Engineer: The target is a HEPN domain-containing protein from Bacillota, with this sequence: MEEKQGMVETEKQVDALLAEADRFLTTAEQTQDPTGVYENCRAAVGNLLLAYLLARGEVESPSADCTIKQLWAICIARDSEVLLLAENIGLFLDEAGSVATAEEAETILDAANEIWDFIFDSFPE

The starting nanobody, numbered sequentially along its chain, is: QVQLVESGGGLVQAGGSLRLSCAASGSISSISFTGWYRQAPGKQRDFLAVIFDDGSTLYADSVKGRFTISRDNAKNTAYLQMNSLKVEDTAVYYCAAYDWSGLSPLYWGQGTQVTVSS

Here is the predicted structure of the unmutated complex.
């Protein structure tokens, strides 16, 4: 009973993280503010990495305070294919990072969308 | 550009301890983290522990309380102290260093075997 309930709860958590990431990316695509683009993309990437790890049983229930840097350190252990994302992930590793120009915001949004595509396609359906 | 060499592996009885070392050489000015990972035969590589450039650490639940990662910056060496070893800890242990400024190379050591006998 608890194992089946735990599996259903994990699937709900993964789905919620993916839905939240989708909302953040949609917001980033609609905002004109480069800071807003960065903040939304960073939030999306954090949710994507956490969803990826939860679905694979690599993360003990969501660690509420895990940074992208921490989540990435776990990801590279399991799947060498995630290294294709290394350049894109690198744009989000600094918690104090910021974006000032529309050109920087476009680069950030492109990187976040590529991470989304990879992670979303990694789920079985 | 960066070379990592693990040492300290070997055969140990369950309940025993080992200390692994990961010595880094080369150009290491931008390393974001150094981590320990392991791979048992026929299994995927598992995350164990990581220490970041700011000194913070993160551990997998399976080793929390038993393993401790540390770093000696003067020697460019990271350590994994492994206590209360179990047979299921048997694996090849790898260290890795990640350089976010370079992004392309994730540097891996060649691995050191740890075998825990009952």
């Amino acid at each position: 009973m608890e194992e089946k309930q735990g599996m259903v709860e994990t699937e709900k958590q993964v789905d919620a993280l993916l839905a939240e990431a989708d909302r953040f990316l949609t917001t980033a695509e609609q905002t004109q503010d480069p800071t807003g683009v960065y903040e939304n993309c960073r939030a999306a990437v954090g949710n994507l990495l956490l969803a990826y790890l939860l679905a694979r049983g690599e993360v003990e229930s969501p660690s509420a305070d895990c940074t992208i840097k921490q989540l990435w350190a776990i990801c590279i252990a399991r799947d060498s294919e995630v290294l294709l994302l290394a350049e894109n992930i690198g744009l989000f590793l600094d918690e104090a990072g910021s974006v000032a120009t529309a050109e920087e915001a476009e680069t950030i949004l492109d990187a976040a969308n590529e991470i989304w595509d990879f992670i979303f396609d990694s789920f079985p359906e | 550009q960066v070379q990592l060499v693990e040492s300290g592996g070997g055969l140990v009885q369950a309940g025993g301890s080992l200390r692994l070392s990961c010595a880094a050489s080369g150009s290491i000015s931008s390393i974001s983290f150094t981590g320990w990972y392991r791979q048992a035969p026929g299994k995927q590589r598992d995350f164990l522990a990581v220490i970041f450039d700011d000194g913070s650490t993160l551990y997998a639940d399976s080793v929390k309380g038993r393993f401790t990662i540390s770093r000696d910056n003067a020697k460019n060496t990271a350590y994994l102290q492994m206590n209360s070893l179990k047979v299921e800890d048997t694996a090849v242990y790898y260290c890795a260093a990640y350089d976010w400024s370079g992004l392309s190379p994730l540097y891996w050591g060649q691995g050191t075997q740890v075998t825990v006998s009952s």

All structures and binding changes here come from a computational model assessing predicted interfaces, not from measurement.

The first trial is F33L/Y98I, in the binder's CDR1 and CDR3. What happens?

Analyst: Predicted binding is greatly reduced. Binder F33 rests against the target's helical W72, A73 and I76, while binder Y98 hydrogen-bonds to W72 and lies against it and L93. The variant cannot be placed reliably, perhaps because smaller aliphatic side chains cover this patch poorly.

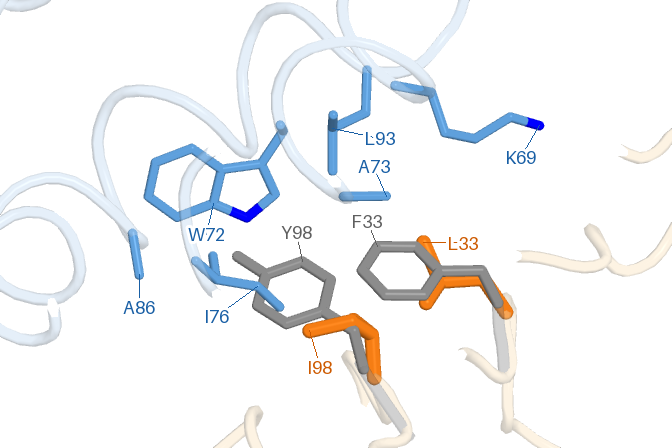
F33L/Y98I overlaid on the earlier pose near target W72, I76 and L93, with old side chains gray, new ones orange and target residues blue. In every panel, a dashed line is a polar contact in that particular model; a bond that most other predictions lack is treated as absent in the text.

Engineer: What about F33I/Y98V?

Analyst: This too is far less likely to bind than the start, by the model, and its position is uncertain. Both branched replacements are hydrophobic, but they lack a flat ring, and valine cannot supply tyrosine's hydrogen bond.

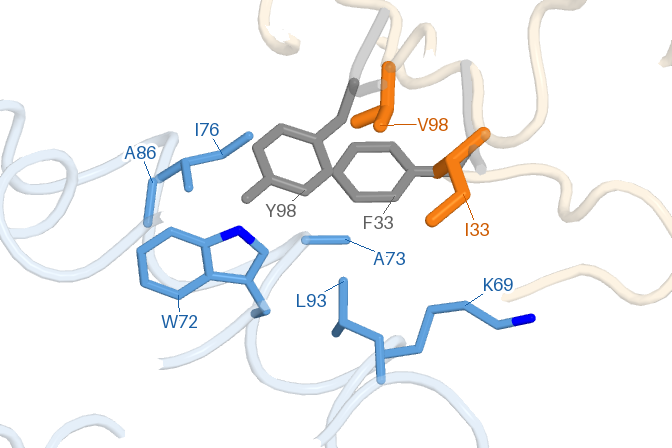
F33I/Y98V overlaid on the earlier pose near target W72, I76 and L93.

Engineer: And F33L/D53S/L103E, spanning all the CDRs?

Analyst: Predicted binding is sharply reduced, with no dependable arrangement. Besides losing the F33 ring, the binder gives up D53's salt bridge to target K69 and puts an acid where L103 grazed the acidic target E87. Any of these could hurt.

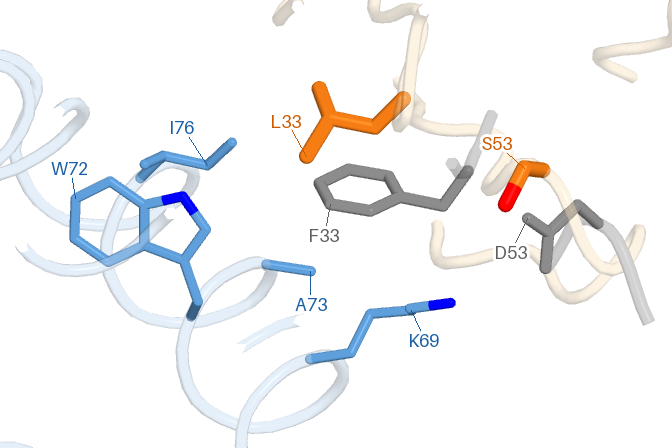
F33L and D53S with target K69, W72, A73 and I76.

Engineer: How does I28T/L103V, in CDR1 and CDR3, fare?

Analyst: Predicted binding is improved, and this becomes the running best. Binder position 28 has no lasting contact before or after, and valine drops L103's faint touch on target E87. The contacts do not explain the gain.

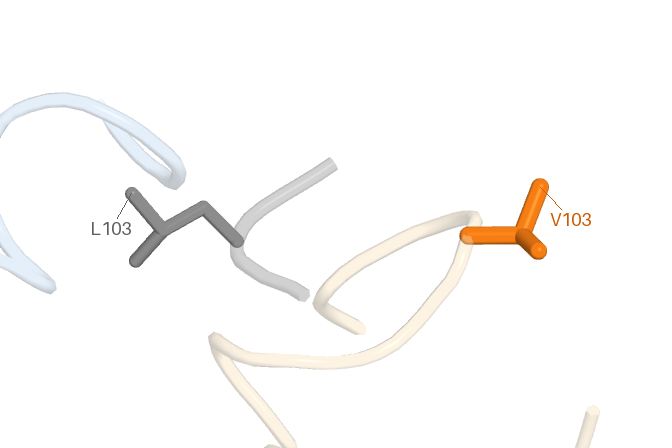
L103V, the old binder overlaid on the new pose, with no target residue close enough to draw.

Engineer: On that background, what does F52M/L58I/W100N do in CDR2 and CDR3?

Analyst: It leaves predicted binding essentially unchanged, so it is not kept. Binder M52 still covers target K69 and Q70 but loses A73, and binder I58 keeps Q70 while trading I74 for C66. Unlike the tryptophan, binder N100 reaches target G90 and L93, hydrogen-bonding to the G90 backbone. Gains and losses may cancel.

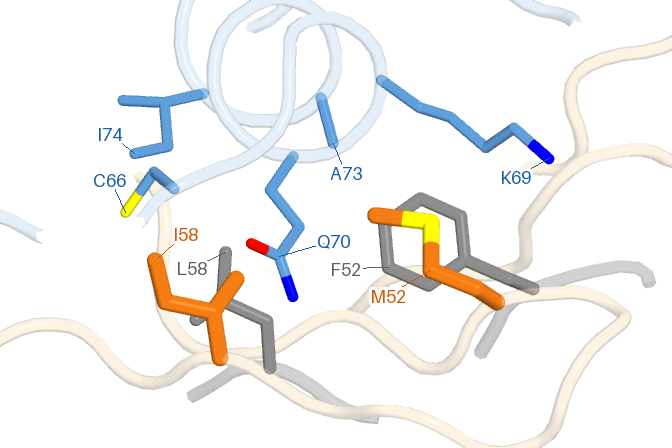
F52M and L58I with target C66, K69, Q70, A73 and I74.

Engineer: What comes of F33M/L58K?

Analyst: A large reduction in predicted binding, and no trustworthy placement. A flexible chain replaces the binder's F33 ring, and a charge replaces L58, which lay against target Q70 and I74. Lysine plausibly suits that isoleucine poorly, though the effects cannot be separated.

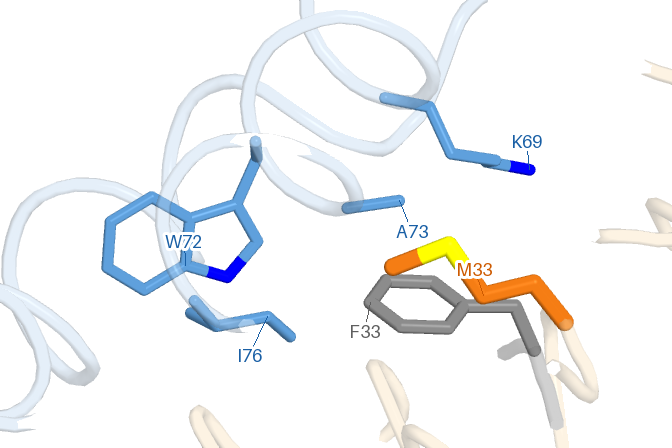
F33M with target K69, W72, A73 and I76.

Engineer: Next is F33I/D53Y/Y98T.

Analyst: By the model, it is much less likely to bind and finds no convincing orientation. The binder loses both rings beside target W72, along with D53's charge pairing with target K69. A new ring at position 53 does not appear to compensate.

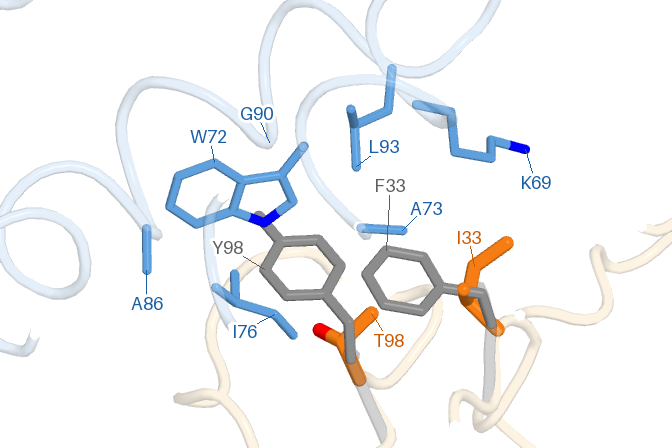
F33I and Y98T overlaid on the earlier pose near target K69, W72, I76 and L93.

Engineer: What about S32L alone, in CDR1?

Analyst: Predicted binding is improved, making this the running best. The binder's serine made no persistent contact, whereas leucine reaches target K69 and L93. Lysine has a long hydrocarbon stem, so leucine probably extends the nonpolar patch next to binder F33.

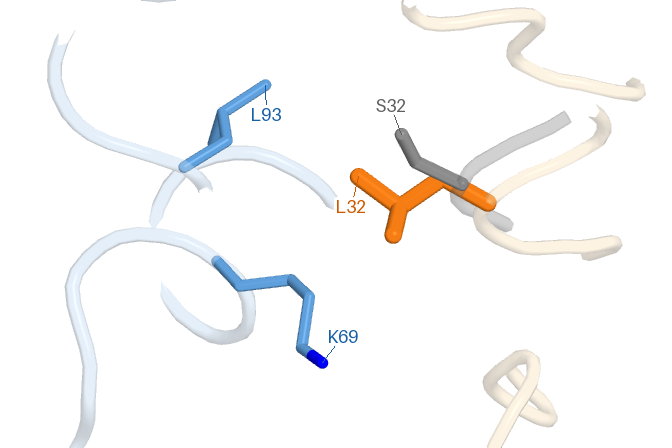
S32L with target K69 and L93.

Engineer: And S104G, in CDR3?

Analyst: That reduces predicted binding, so serine stays. Neither residue holds a contact with the target. Elsewhere, binder D54 gains a salt bridge to target K69 and binder D46 escapes a like charge at target E58, but binder Y98 loses its hydrogen bond to target W72. That loss may matter more, though the link is indirect.

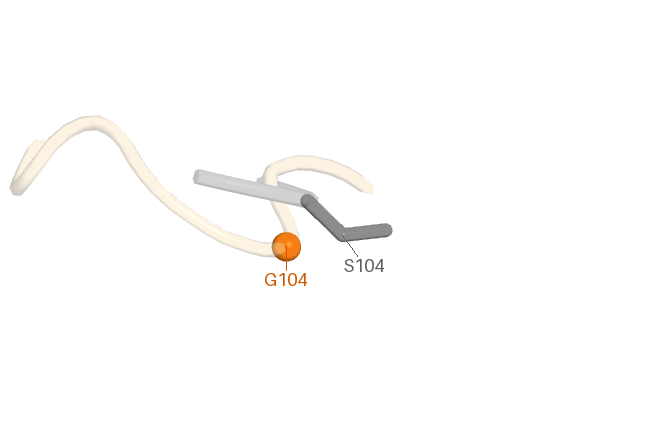
S104G, with no target residue close enough to draw.

Engineer: Does G102R, in the same loop, make a difference?

Analyst: Predicted binding is about the same, and the substitution is not carried forward. Like the glycine, arginine stays clear of the target, so its charge has no evident partner.

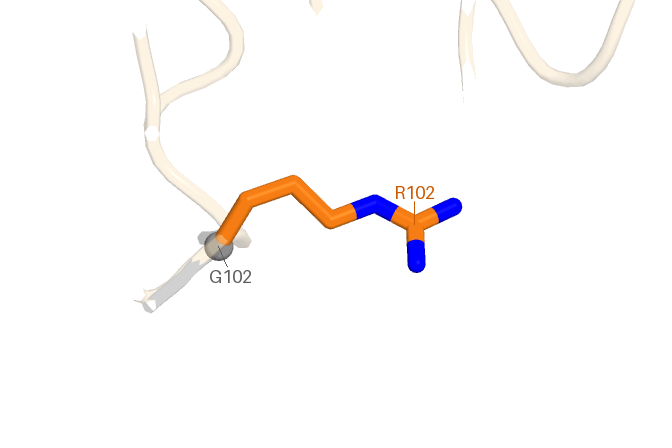
G102R, with no target residue near enough to show.

Engineer: What does Y98M do by itself?

Analyst: It greatly reduces predicted binding. In the running best, binder Y98 hydrogen-bonds to target W72 and presses against W72 and I76. Methionine retains only the nonpolar contact with W72. This isolates the tyrosine's importance, and suggests that hydrophobicity alone cannot replace its ring and hydroxyl.

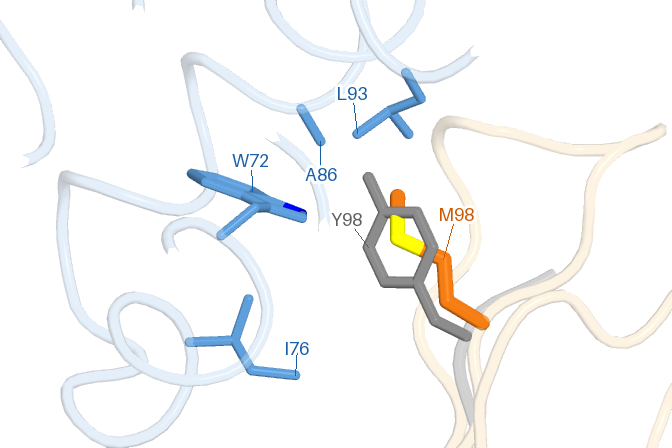
Y98M with target W72, I76, A86 and L93.

Engineer: How about F33T/L58Y/L106Y?

Analyst: The model finds it far less likely to bind, with no settled position. Small, polar threonine replaces the binder's F33 ring. Tyrosines replace L58, against target Q70 and I74, and CDR3's L106, against target I76 and L83. Lost coverage or crowding could be responsible.

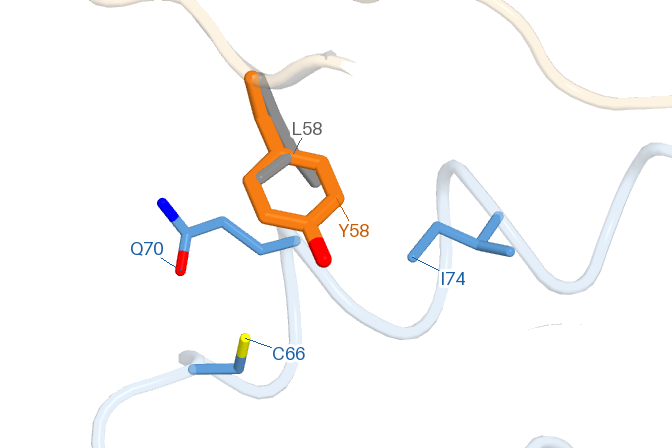
L58Y overlaid on the earlier pose near target C66, Q70 and I74.

Engineer: And V103G/S104G/L106A, all in CDR3?

Analyst: Predicted binding is improved, and it becomes the running best. Where valine made no contact, binder G103 forms a backbone-to-backbone hydrogen bond with target E87, and binder G104 now brushes A86. Binder A106 gives up target L83 and only skims I76, but neighboring P105 takes over L83. Binder R45 also bonds to the target's A77 backbone, and binder D54 pairs with K69.

Smaller side chains may let the loop settle closer. S104G alone reduced predicted binding, so context matters, and no single substitution gets the credit.

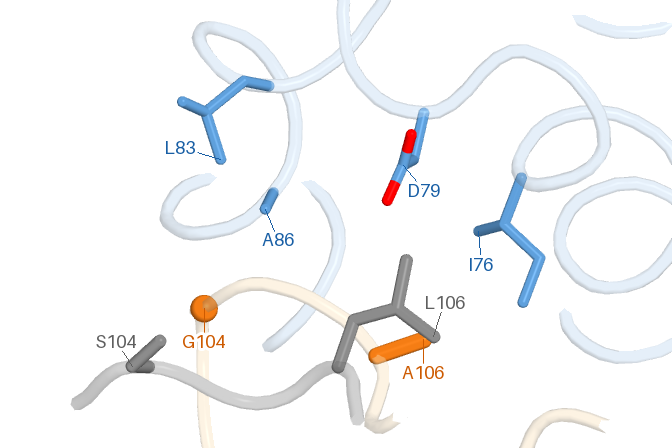
S104G and L106A with target I76, D79, L83 and A86.

Engineer: From there, what does D53W/L58S/Y98M give?

Analyst: Strongly reduced predicted binding. Binder W53 covers target K69 and Q70, where aspartate only grazed K69, and binder S58 exchanges Q70 and I74 for a hydrogen bond to target R78. Binder M98 touches target W72 and I76 but lacks tyrosine's hydrogen bond and L93 contact. The binder's F33 also leaves W72, G103 releases E87, and R45 loses a salt bridge to target D79. Y98M is a likely contributor, given its effect alone.

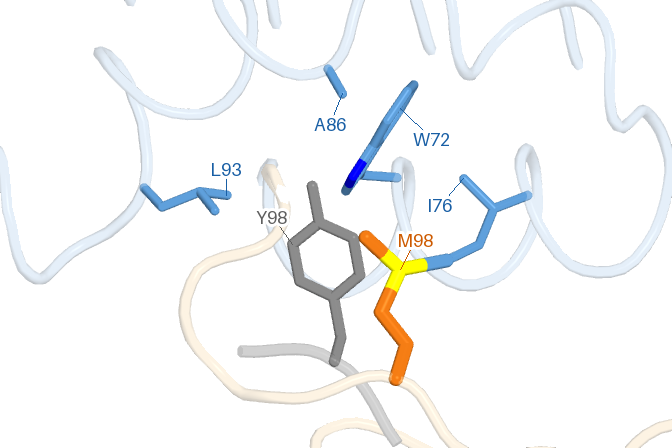
Y98M with target W72, I76, A86 and L93.

Engineer: What about L32Q/V50L/F52Y, across CDR1 and CDR2?

Analyst: It is much less likely to bind, by the model, which cannot place it with confidence. Glutamine makes the binder's contact with target K69 and L93 polar. Binder V50 and F52 both sit against target A73, where there may be little room for a longer chain or an added hydroxyl.

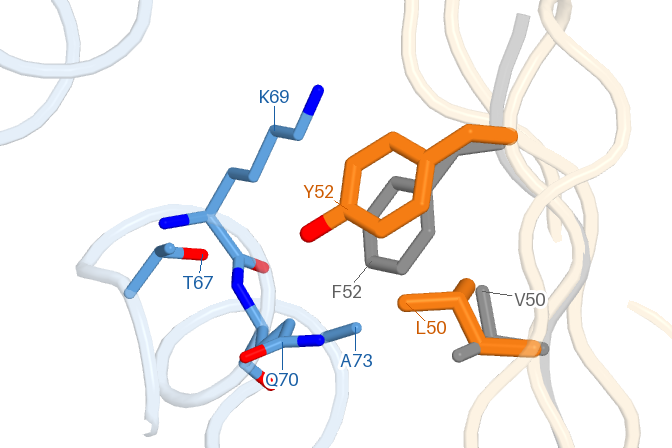
V50L and F52Y overlaid on the earlier pose near target K69, Q70 and A73.

Engineer: And F52Y/D54N, both in CDR2?

Analyst: Predicted binding is again heavily reduced, and the arrangement is unresolved. Tyrosine adds a hydroxyl to the ring facing target K69, Q70 and A73, while neutral asparagine cannot keep binder D54's salt bridge to K69. Either could be costly.

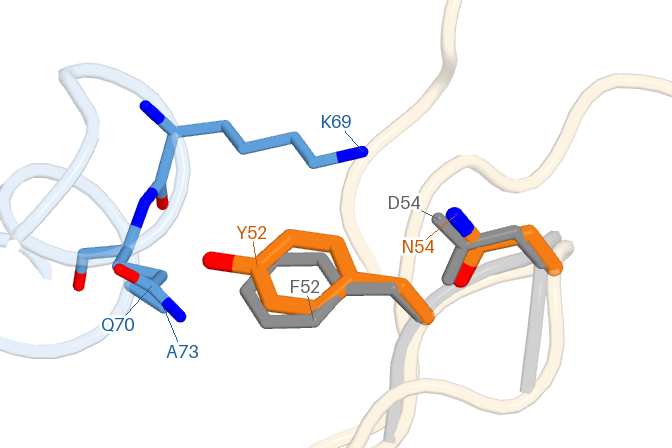
F52Y/D54N overlaid on the earlier pose near target K69, Q70 and A73.

Engineer: What happens with A96R, at the base of CDR3?

Analyst: A steep reduction in predicted binding, with no reliable fit. The binder's alanine lightly touches target I76. A long, charged arginine probably cannot be accommodated against that nonpolar surface.

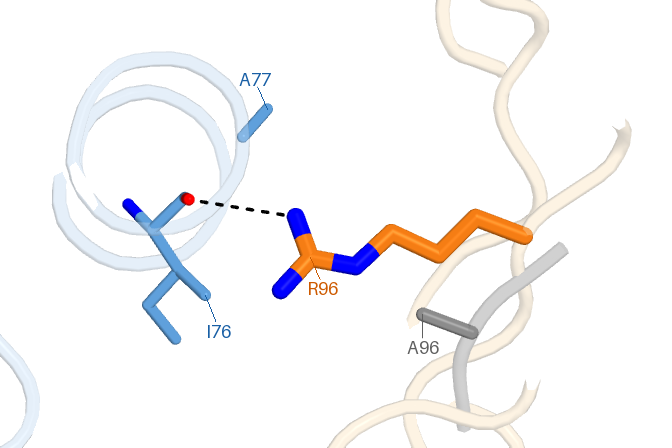
A96R with target I76 and A77.

Engineer: Which design is best overall?

Analyst: The one carrying I28T/S32L/L103G/S104G/L106A. Its predicted binding is greatly improved over the start, and its modelled interface is confident. The sequence is: QVQLVESGGGLVQAGGSLRLSCAASGSTSSILFTGWYRQAPGKQRDFLAVIFDDGSTLYADSVKGRFTISRDNAKNTAYLQMNSLKVEDTAVYYCAAYDWSGGGPAYWGQGTQVTVSS

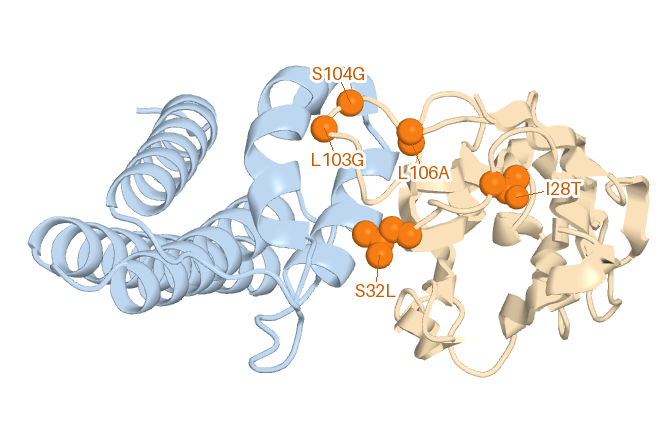
The final complex, target pale blue and binder pale orange, with side chains that differ from the start as orange spheres.

Engineer: So what does this target want from a binder?

Analyst: The predictions favor aromatic cover for the target's helical face around W72, A73 and I76, supplied by binder F33 and Y98. The evidence for tyrosine is direct, whereas F33 was only ever replaced alongside other residues. Around them, the model favors nonpolar side chains: binder L32 against target K69 and L93, V50 and F52 against A73, and L58 against I74. A compact CDR3 with G103, G104 and A106 together brings its backbone to target E87.

The binder's framework also contributes in the model, though it was never varied: Y37, F47 and W108 lie along target I74 to D79. Charges pair at the edges, binder D46 with target R78, R45 with D79, and D54 with K69.

The predictions argue against removing the rings at binder positions 33 and 98, or putting a large, charged residue at 96. More tentatively, avoid polar residues at 32 and 58, extra bulk at 50 and 52, and neutralizing D54.